An aspartate stands at the centre of this site, and five residues of the starting binder converge on it. It belongs to a methylated-DNA-[protein]-cysteine S-methyltransferase DNA binding domain-containing protein from Cyanophyceae, and the binder is a nanobody. Poses and changes in binding alike are calculated from structural models, and no experiment has yet tested them.

Target sequence: MAKSAAFARIKSQVLTLTYSIPVGRVSTYRSLGEHLDVMPRHVAYILTTLKEEEKADLPWYRVVSDNGAVSAPNPVKAKAQMELLAAEGVAIGPQKTILNFAAIFVAAPDLASGIPPQKRSHPAPELSD

Starting nanobody: QVQLQESGGGLVQAGGSLRLSCAASGGTSLIIRLAWFRQAPGKAREFAAGIRIVSGSTDYEDSVKGRFTISRDNAKNTMYLQMNSLKPEDTAVYYCAALDVTNFGSSWDPSSFAYWGKGTQVTVSS

Backbone model:
Amino acid sequence: MAKSAAFARIKSQVLTLTYSIPVGRVSTYRSLGEHLDVMPRHVAYILTTLKEEEKADLPWYRVVSDNGAVSAPNPVKAKAQMELLAAEGVAIGPQKTILNFAAIFVAAPDLASGIPPQKRSHPAPELSD
Amino acid sequence: QVQLQESGGGLVQAGGSLRLSCAASGGTSLIIRLAWFRQAPGKAREFAAGIRIVSGSTDYEDSVKGRFTISRDNAKNTMYLQMNSLKPEDTAVYYCAALDVTNFGSSWDPSSFAYWGKGTQVTVSS
Repeated sequence: MAKSAAFARIKSQVLTLTYSIPVGRVSTYRSLGEHLDVMPRHVAYILTTLKEEEKADLPWYRVVSDNGAVSAPNPVKAKAQMELLAAEGVAIGPQKTILNFAAIFVAAPDLASGIPPQKRSHPAPELSD
Repeated sequence: QVQLQESGGGLVQAGGSLRLSCAASGGTSLIIRLAWFRQAPGKAREFAAGIRIVSGSTDYEDSVKGRFTISRDNAKNTMYLQMNSLKPEDTAVYYCAALDVTNFGSSWDPSSFAYWGKGTQVTVSS
């Protein structure tokens, strides 16, 4: 477990980013994680361990796995997430994947959260190496 | 800054009704809950009614359940408290309060609410 103060700061930032995702739109654990310089699984841990009272305050269900997969490890939680997304007009197809993912995805840097990226971008020459 | 302004308080006979309004302005995009708290003379400020912005779910203090209804007009950033069947013990200053996402985790504890209105007096005569 990381230091308590650092975890609290990261949790606050994950919640703020998540709250910034508009209705009918989604982001991913990876996009939030990259923006905050933390592992996607730490973002998932924060959002999947919220108490029921806490879930009522946040659109936790608008954060999905890569390519729009609803990959919660518990079938009950996956069903709840899909139902909440469907109520916002998000179409989910076979294998629990969002059908129009590219059209509704918002990357973390594009959210109106007030949270800047937490690490330096790789220089463009890295791609030419 | 979030700014909250209550209106609609006043004097009312027992058994009567009153509707409070709370207009929210400023940087409200990160507000996750709105609530009414009340403070009777000589008593601590206590939770009366609250609404969660995302889910729309509501909570009420037991003594007001069935008599008070909290609602919100998203388009106007305005919260309302409809108070019916008023009793003398409902006499208090009523405060509008807002909790932002950085104070996430408290239930309806007034110490967790960052933004407060100035309050509006409700007086219920017997």

Numbers run straight along each chain and do not follow an antibody numbering scheme. The aspartate is target Asp57, in a helical stretch beside the loop residues Leu58 and Pro59. A second helix supplies Leu15, Thr16 and Tyr19.

In the starting model, binder Arg33 (CDR1) and Arg52 (CDR2) both form salt bridges with Asp57. Ile32 lies against Tyr19 and Asp57, while the backbone of Ile31 hydrogen-bonds to Tyr19 and Leu30 meets Thr16. In CDR2, Val54 covers Tyr19, Asp57, Leu58 and Pro59, and Ser55 hydrogen-bonds to the backbone of Ala56. From CDR3, Val101 contacts Leu15 and Thr16, and Phe104 spans Leu15, Leu50, Glu54, Asp57 and Leu58.

## Variant 1: Thr102→Val

Thr102 sits in CDR3 at the edge of the interface, where it only grazes target Ser12. The substitution keeps the side chain's size but swaps its hydroxyl for a methyl group.

Predicted binding is reduced, so Thr102 stays. Val102 has no lasting contact with the target. The lost polarity beside a serine may matter, though so slight a contact is thin evidence.

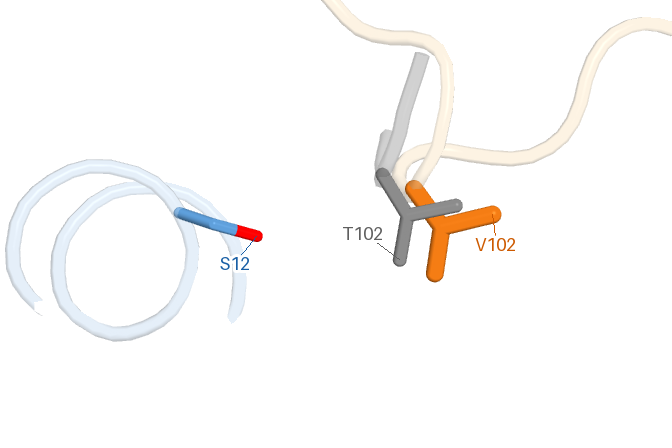
Close-up of Thr102→Val near target Ser12, with the old side chain in gray, the new one in orange and the target residue in blue. In every panel, a dashed line is a polar contact in that particular model; the text goes by what most predictions agree on, which may be fewer bonds.

## Variant 2: Arg52→Phe, Val101→Ser, Phe104→Tyr

Three substitutions arrive together. Arg52 pairs with Asp57 and also touches Ala56. Val101 rests on Leu15 and Thr16, and Phe104 makes the broad set of contacts described above.

The modelled interaction gets much weaker, and none of the three is kept. Phe52 still touches Ala56 and Asp57 but cannot form a salt bridge. Ser101 now meets Tyr19 instead of Leu15 and Thr16, and Tyr104 keeps Leu15 and Leu58, adds Tyr19, and loses Leu50, Glu54 and Asp57. Lost charge pairing and lost nonpolar contact probably both contribute, but their shares cannot be separated.

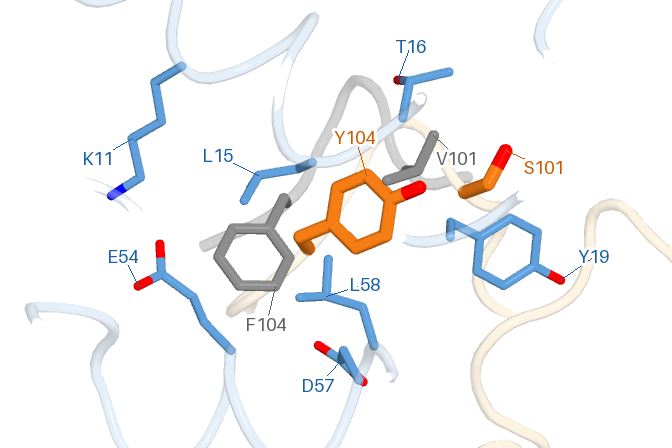
Close-up of Phe104→Tyr and Val101→Ser, with target residues including Leu15, Thr16, Tyr19, Asp57 and Leu58.

## Variant 3: Phe104→Ile

Here position 104 changes alone. Phe104, in CDR3, reaches across Leu15, Leu50, Glu54, Asp57 and Leu58, and isoleucine is smaller and not aromatic.

The substitution is predicted to stabilize the complex, and Ile104 is carried forward in the best design so far. It retains Leu15, Glu54, Asp57 and Leu58 and gives up Leu50; Ser55 also loses its contact with the side of Ala56. Fewer contacts accompany a better result, perhaps because a compact nonpolar side chain fits here with less crowding.

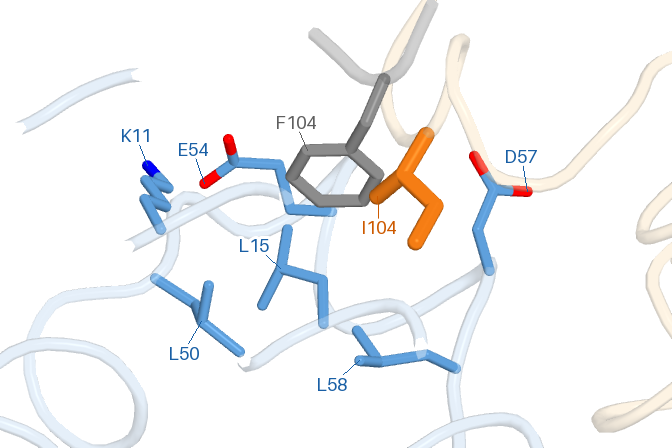
Close-up of Phe104→Ile, with target residues including Leu15, Leu50, Glu54, Asp57 and Leu58.

## Variant 4: Ile31→Phe, Val54→Tyr, Ser55→Val

One CDR1 residue and two CDR2 neighbours change. The backbone of Ile31 hydrogen-bonds to Tyr19, Val54 lies against Tyr19, Leu58 and Pro59, and the Ser55 side chain hydrogen-bonds to the backbone of Ala56.

Predicted binding is severely reduced, and the best design so far is unchanged. The model gives no reliable placement for the altered loops, so new contacts cannot be read. Valine at 55 cannot make the serine's hydrogen bond, and two bulky aromatics may crowd the site, but the damage cannot be assigned to any one change.

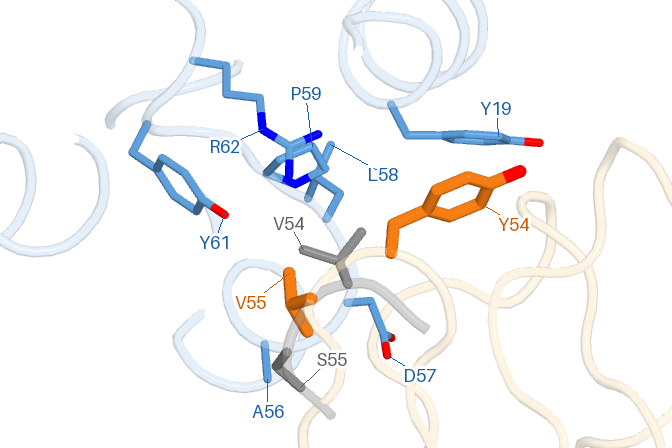
Close-up of Val54→Tyr and Ser55→Val, with target residues including Tyr19, Ala56, Asp57, Leu58 and Pro59.

## Variant 5: Arg33→Asp

Arg33, in CDR1, forms a salt bridge with target Asp57. This single substitution reverses its charge.

The variant is predicted to destabilize the complex strongly, and Arg33 is retained. The modelled pose is no longer dependable. The likely reason is direct: two negative charges repel each other where opposite charges had attracted.

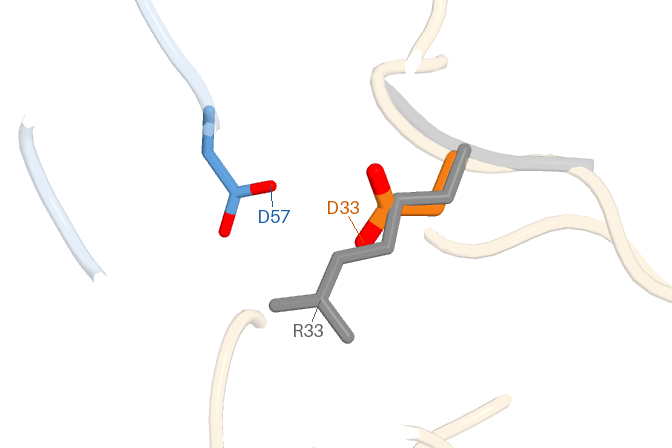
Close-up of Arg33→Asp beside target Asp57, with the variant laid onto the earlier design's pose.

## Variant 6: Ile32→Leu

Ile32 lies in CDR1 against both Tyr19 and Asp57. Leucine has the same number of carbons and is just as nonpolar, but it branches at a different point.

The modelled interaction nevertheless gets far weaker, and Ile32 stays. Leu32 keeps Asp57 but loses Tyr19. Nearby, Val54 picks up Asp57 while Val101 lets go of Thr16. Since size and polarity hardly change, the shape of the side chain is the probable cause.

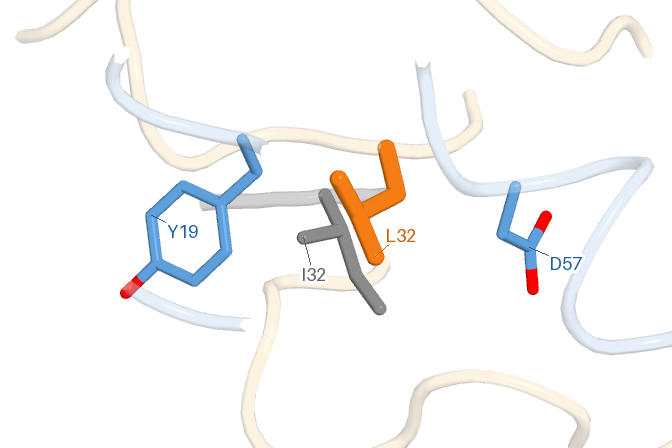
Close-up of Ile32→Leu, with target residues Tyr19 and Asp57.

## Variant 7: Val54→Leu

Position 54 in CDR2 returns, this time on its own. Val54 touches Tyr19, Leu58 and Pro59, and leucine extends the side chain by one carbon.

Predicted binding is improved, so Leu54 joins Ile104 in the best design so far. Leu54 holds on to Leu58 and Pro59 but drops Tyr19, and the Ser55 hydrogen bond to the backbone of Ala56 disappears. The contact list alone would not suggest a gain; a longer nonpolar side chain may simply cover the Leu58 and Pro59 surface better.

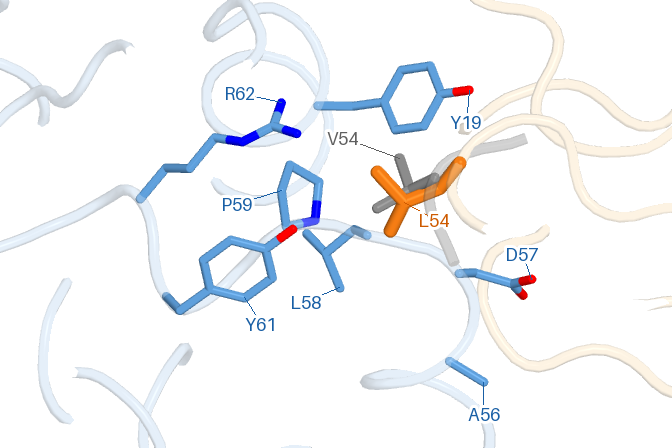
Close-up of Val54→Leu, with target residues including Tyr19, Ala56, Asp57, Leu58 and Pro59.

## Variant 8: Ile32→Asn, Ile53→Met, Val101→Tyr

This variant spans all three CDRs. Ile32 contacts Tyr19 and Asp57, Ile53 lightly brushes Tyr19, and Val101 rests on Thr16 and Tyr19.

Together, the substitutions are predicted to destabilize the complex greatly, and none is adopted. No trustworthy arrangement emerges for the new side chains. Polar asparagine replacing a nonpolar residue and bulky tyrosine replacing a small one are both plausible causes, but nothing here tells them apart.

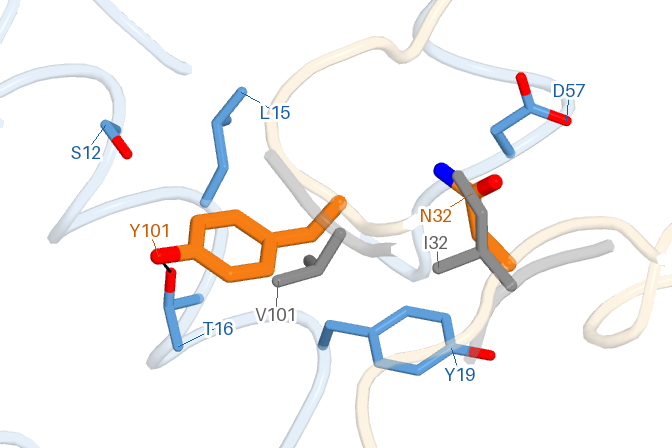
Close-up of Val101→Tyr and Ile32→Asn, with target residues including Leu15, Thr16, Tyr19 and Asp57.

## Variant 9: Leu30→Pro, Leu54→Val, Gly105→Lys

Leu30 in CDR1 sits on Thr16, and Leu54 in CDR2 covers Leu58 and Pro59. Gly105 in CDR3 makes a backbone hydrogen bond to Asp57. The middle substitution restores the starting residue at position 54.

The modelled interaction becomes much weaker, and the best design so far keeps all three original residues. Pro30 moves from Thr16 to Tyr19. Val54 touches Asp57, Leu58 and Pro59, and Lys105 makes only marginal contact with Asp57, without the hydrogen bond. Ser55 regains its bond to the backbone of Ala56, and Arg33 touches Asp57 more closely, yet these gains do not compensate. Proline's rigidity may disturb CDR1, but the contacts do not single out a culprit.

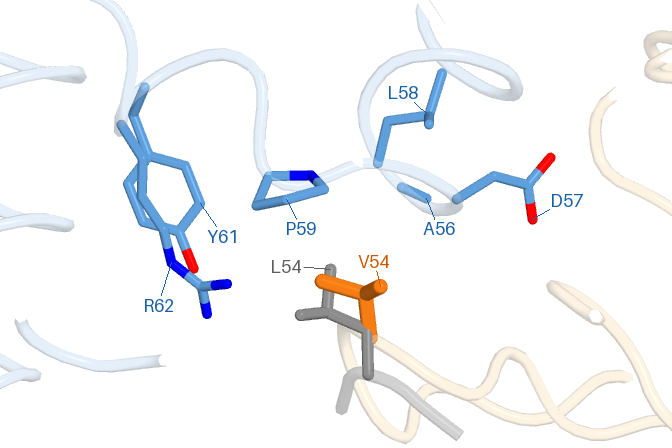
Close-up of Leu54→Val, with target residues including Ala56, Asp57, Leu58 and Pro59.

## Variant 10: Gly105→Met

Now Gly105 changes alone. Its backbone hydrogen-bonds to Asp57, and methionine adds a long, flexible, nonpolar side chain.

Predicted binding is essentially unchanged, and the best design so far keeps glycine. Met105 makes only light contact with Glu53 and Asp57, and the backbone hydrogen bond is gone. Arg33 and Leu54 gain contact with Asp57 and Val101 gains Leu15, while Ile104 leaves Asp57. These neighbouring gains may offset the lost bond.

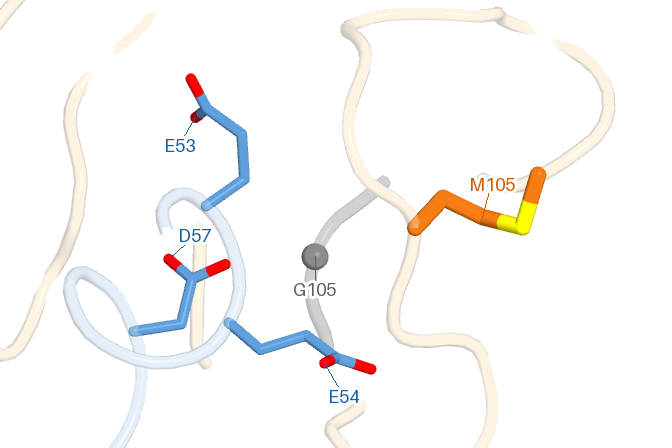
Close-up of Gly105→Met, with target residues Glu53, Glu54 and Asp57.

## Variant 11: Arg52→Ile

Arg52, in CDR2, touches Ala56 and forms the second salt bridge with Asp57. Isoleucine removes its charge.

The modelled interaction stays about as strong as before, and Arg52 remains by default. Ile52 still sits against Ala56. Arg33 and Leu54 touch Asp57 more closely, Val101 reaches Leu15, and Gly105 loses its backbone hydrogen bond. Arg33 still supplies a positive charge for Asp57, which may explain why the second arginine can be spared.

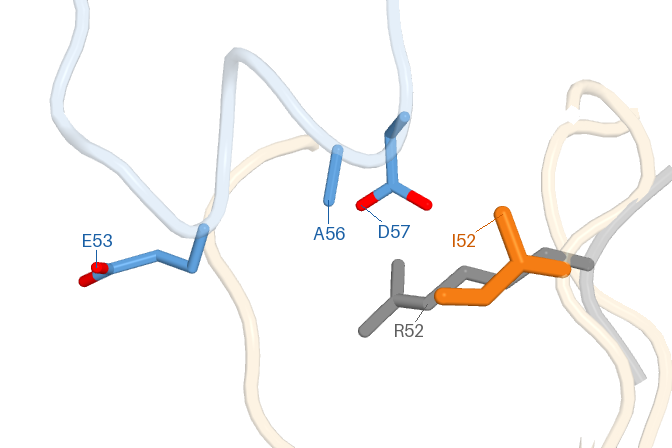
Close-up of Arg52→Ile, with target residues Glu53, Ala56 and Asp57.

## Variant 12: Thr28→Ile, Gly105→Ser, Ser106→Thr

Thr28 in CDR1 has no lasting contact with the target. Gly105 makes the backbone hydrogen bond to Asp57, and Ser106, its CDR3 neighbour, only skims Asp57.

Predicted binding is improved, and all three substitutions enter the best design so far. Ile28 still touches nothing consistently, and Ser105 meets Glu53 and Asp57 only faintly, without the backbone bond. Thr106 settles against Lys51 and Glu53. Arg33 and Leu54 gain contact with Asp57, and Val101 exchanges Tyr19 for Leu15, while Ile104 leaves Asp57. Threonine's extra methyl group may help it reach Lys51 and Glu53, but the improvement belongs to the trio.

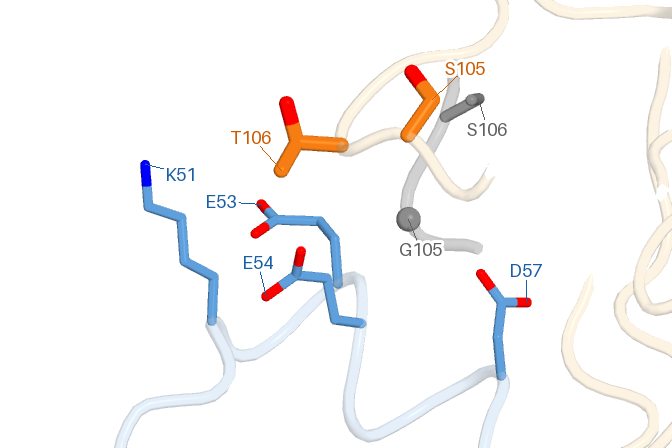
Close-up of Gly105→Ser and Ser106→Thr, with target residues Lys51, Glu53, Glu54 and Asp57.

## Variant 13: Ile32→Asn, Arg52→Val, Thr106→Tyr

Ile32 bridges Tyr19 and Asp57, Arg52 touches Ala56 and pairs with Asp57, and Thr106 lies against Lys51 and Glu53.

The combination is predicted to destabilize the complex severely, and it is set aside. The model offers no credible position for the new residues. Putting a polar side chain in place of Ile32 is one likely source of trouble, but this variant cannot isolate it.

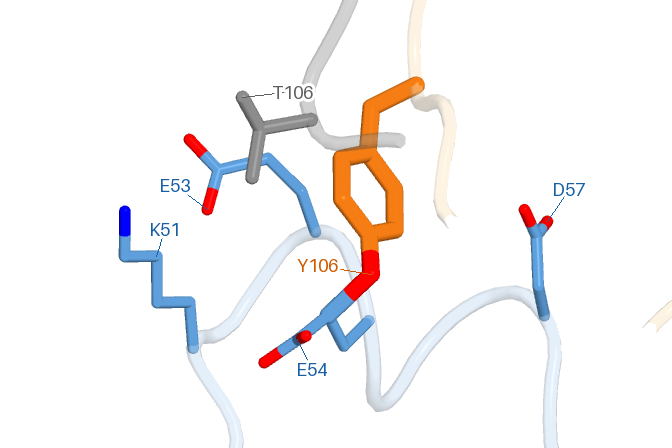
Close-up of Thr106→Tyr, with target residues Lys51, Glu53, Glu54 and Asp57.

## Variant 14: Val101→Lys

Val101, in CDR3, nestles against Leu15 and the neighbouring Thr16. Lysine is much longer and carries a positive charge.

Predicted binding falls sharply, and Val101 is kept. The new side chain has no dependable placement. A charge set against a largely nonpolar contact is probably costly.

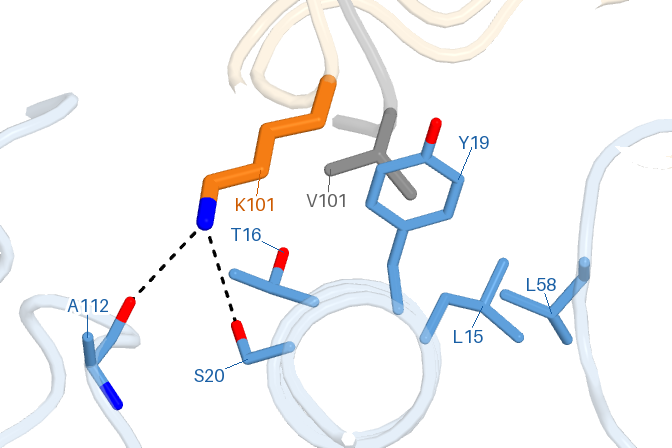
Close-up of Val101→Lys, with target residues including Leu15, Thr16, Tyr19, Ser20 and Leu58.

## Variant 15: Ile32→Asn

This substitution has appeared twice in company and now stands alone. Ile32 still touches Tyr19 and Asp57.

The modelled interaction gets far weaker, and isoleucine remains. The pose is again unreliable. Asparagine is smaller and polar, so it likely cannot replace the nonpolar contact. The change is damaging enough by itself to account for the failure of Variant 13, leaving the effect of Tyr106 there unresolved.

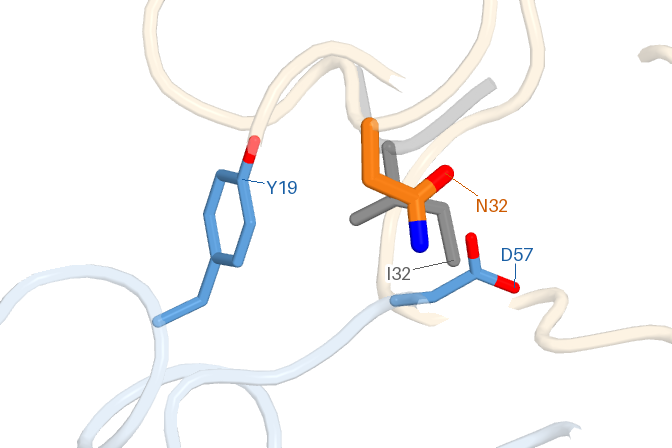
Close-up of Ile32→Asn, with target residues Tyr19 and Asp57.

## Variant 16: Val101→Met

Val101 again rests on Leu15 and Thr16. Methionine is nonpolar like valine, but longer and more flexible.

The substitution is predicted to destabilize the complex strongly, so valine stays. Met101 actually keeps both contacts and adds Tyr19 and Leu58. Meanwhile, Ile104 loses Glu54 and Thr106 loses Lys51. The extra length may push these neighbours aside, though the contacts do not fully explain so large a drop.

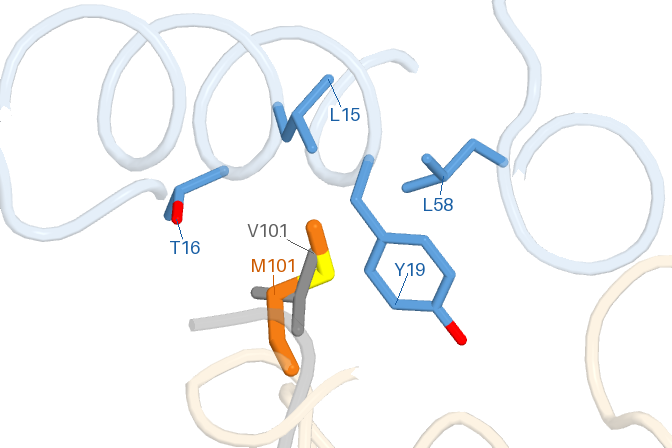
Close-up of Val101→Met, with target residues Leu15, Thr16, Tyr19 and Leu58.

## Variant 17: Ile32→Leu, Arg33→Met, Arg52→Ala

Ile32 touches Tyr19 and Asp57, while Arg33 and Arg52 both form salt bridges with Asp57. This variant removes both positive charges at once.

Predicted binding is drastically reduced, and nothing is carried forward. No confident arrangement remains to interpret. Leaving Asp57 without a charged partner is a likely factor, but Leu32 was also harmful alone in an earlier background.

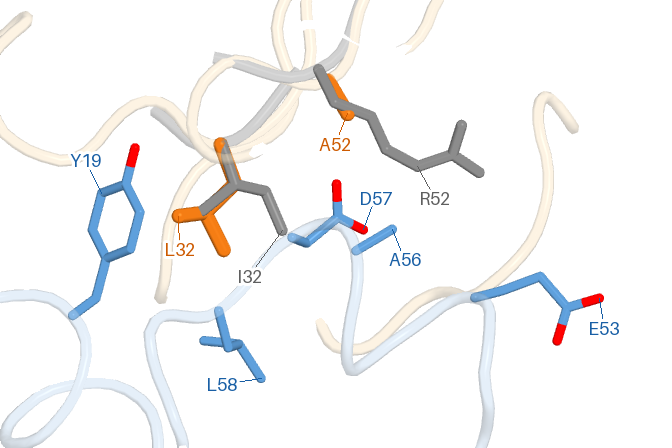
Close-up of Ile32→Leu and Arg52→Ala, with target residues including Tyr19, Ala56, Asp57 and Leu58, and the variant laid onto the earlier design's pose.

## Variant 18: Ile31→Val, Ile32→Met, Arg33→Ile

Three consecutive CDR1 residues change. Ile31 supplies a backbone hydrogen bond to Tyr19, Ile32 touches Tyr19 and Asp57, and Arg33 pairs with Asp57.

The modelled interaction gets much weaker, and the best design so far stands. Val31 preserves the backbone bond and Met32 preserves both contacts, but Ile33 only skims Asp57, with no salt bridge. Val101 gains Tyr19, while Arg52 loses Ala56, Ile104 loses Leu15 and Thr106 loses Lys51. The missing charge at 33 is the clearest suspect, though the three changes were not separated.

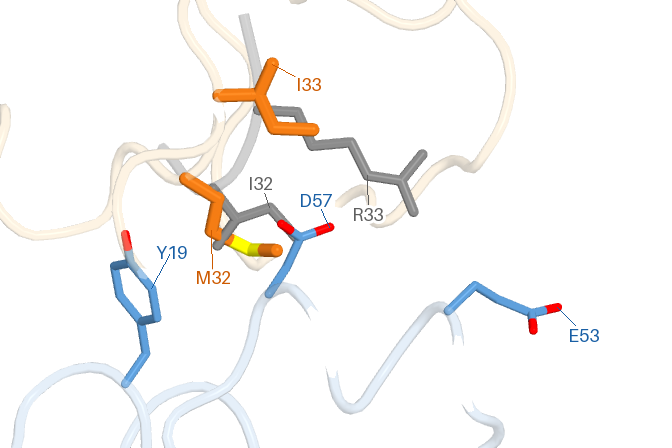
Close-up of Ile32→Met and Arg33→Ile, with target residues Tyr19, Glu53 and Asp57.

## The final design

The overall best is the design from Variant 12, carrying Thr28→Ile, Val54→Leu, Phe104→Ile, Gly105→Ser and Ser106→Thr. Its predicted binding is far better than that of the starting nanobody, and its modelled interface is confident.

Final nanobody: QVQLQESGGGLVQAGGSLRLSCAASGGISLIIRLAWFRQAPGKAREFAAGIRILSGSTDYEDSVKGRFTISRDNAKNTMYLQMNSLKPEDTAVYYCAALDVTNISTSWDPSSFAYWGKGTQVTVSS

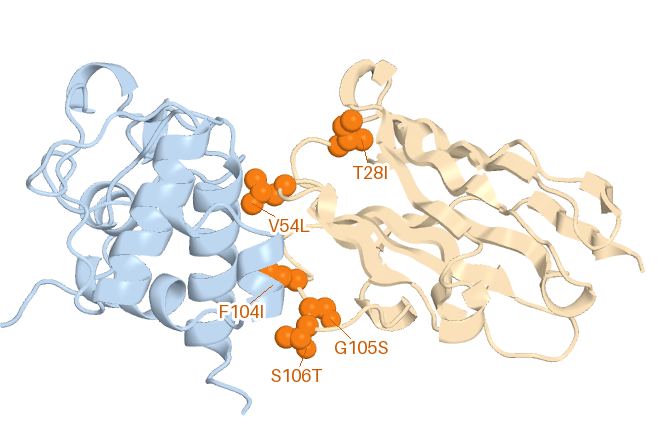
The whole final complex, with the target in pale blue, the binder in pale orange and the side chains that differ from the start as orange spheres.

## What this target wants from a binder

The predictions favor a positive charge facing Asp57, supplied by Arg33. Reversing that charge alone is strongly harmful, and both combinations with a neutral residue there also fail. Arg52 looks less essential: isoleucine alone leaves predicted binding unchanged, while the other replacements failed only in company.

Beside Arg33, the predictions favor isoleucine at 32, against Tyr19 and Asp57. Leucine and asparagine each fail alone, so being nonpolar is not sufficient. At 101, a small nonpolar valine suits Leu15 and Thr16; lysine and methionine are both best avoided.

Over Leu58 and Pro59, leucine at 54 is favored over valine. At 104, compact isoleucine is favored over phenylalanine, while tyrosine was tried only in a failed combination. Thr102 is worth keeping despite its faint contact.

Position 105 appears tolerant: methionine changes little, and serine belongs to an improved trio, so the backbone hydrogen bond to Asp57 seems dispensable. Thr106 offers useful-looking contacts with Lys51 and Glu53, but its own contribution, like that of Ile28, remains unproven. The broader lesson is to judge a substitution by fit and charge, because extra contacts alone did not reliably bring better predicted binding.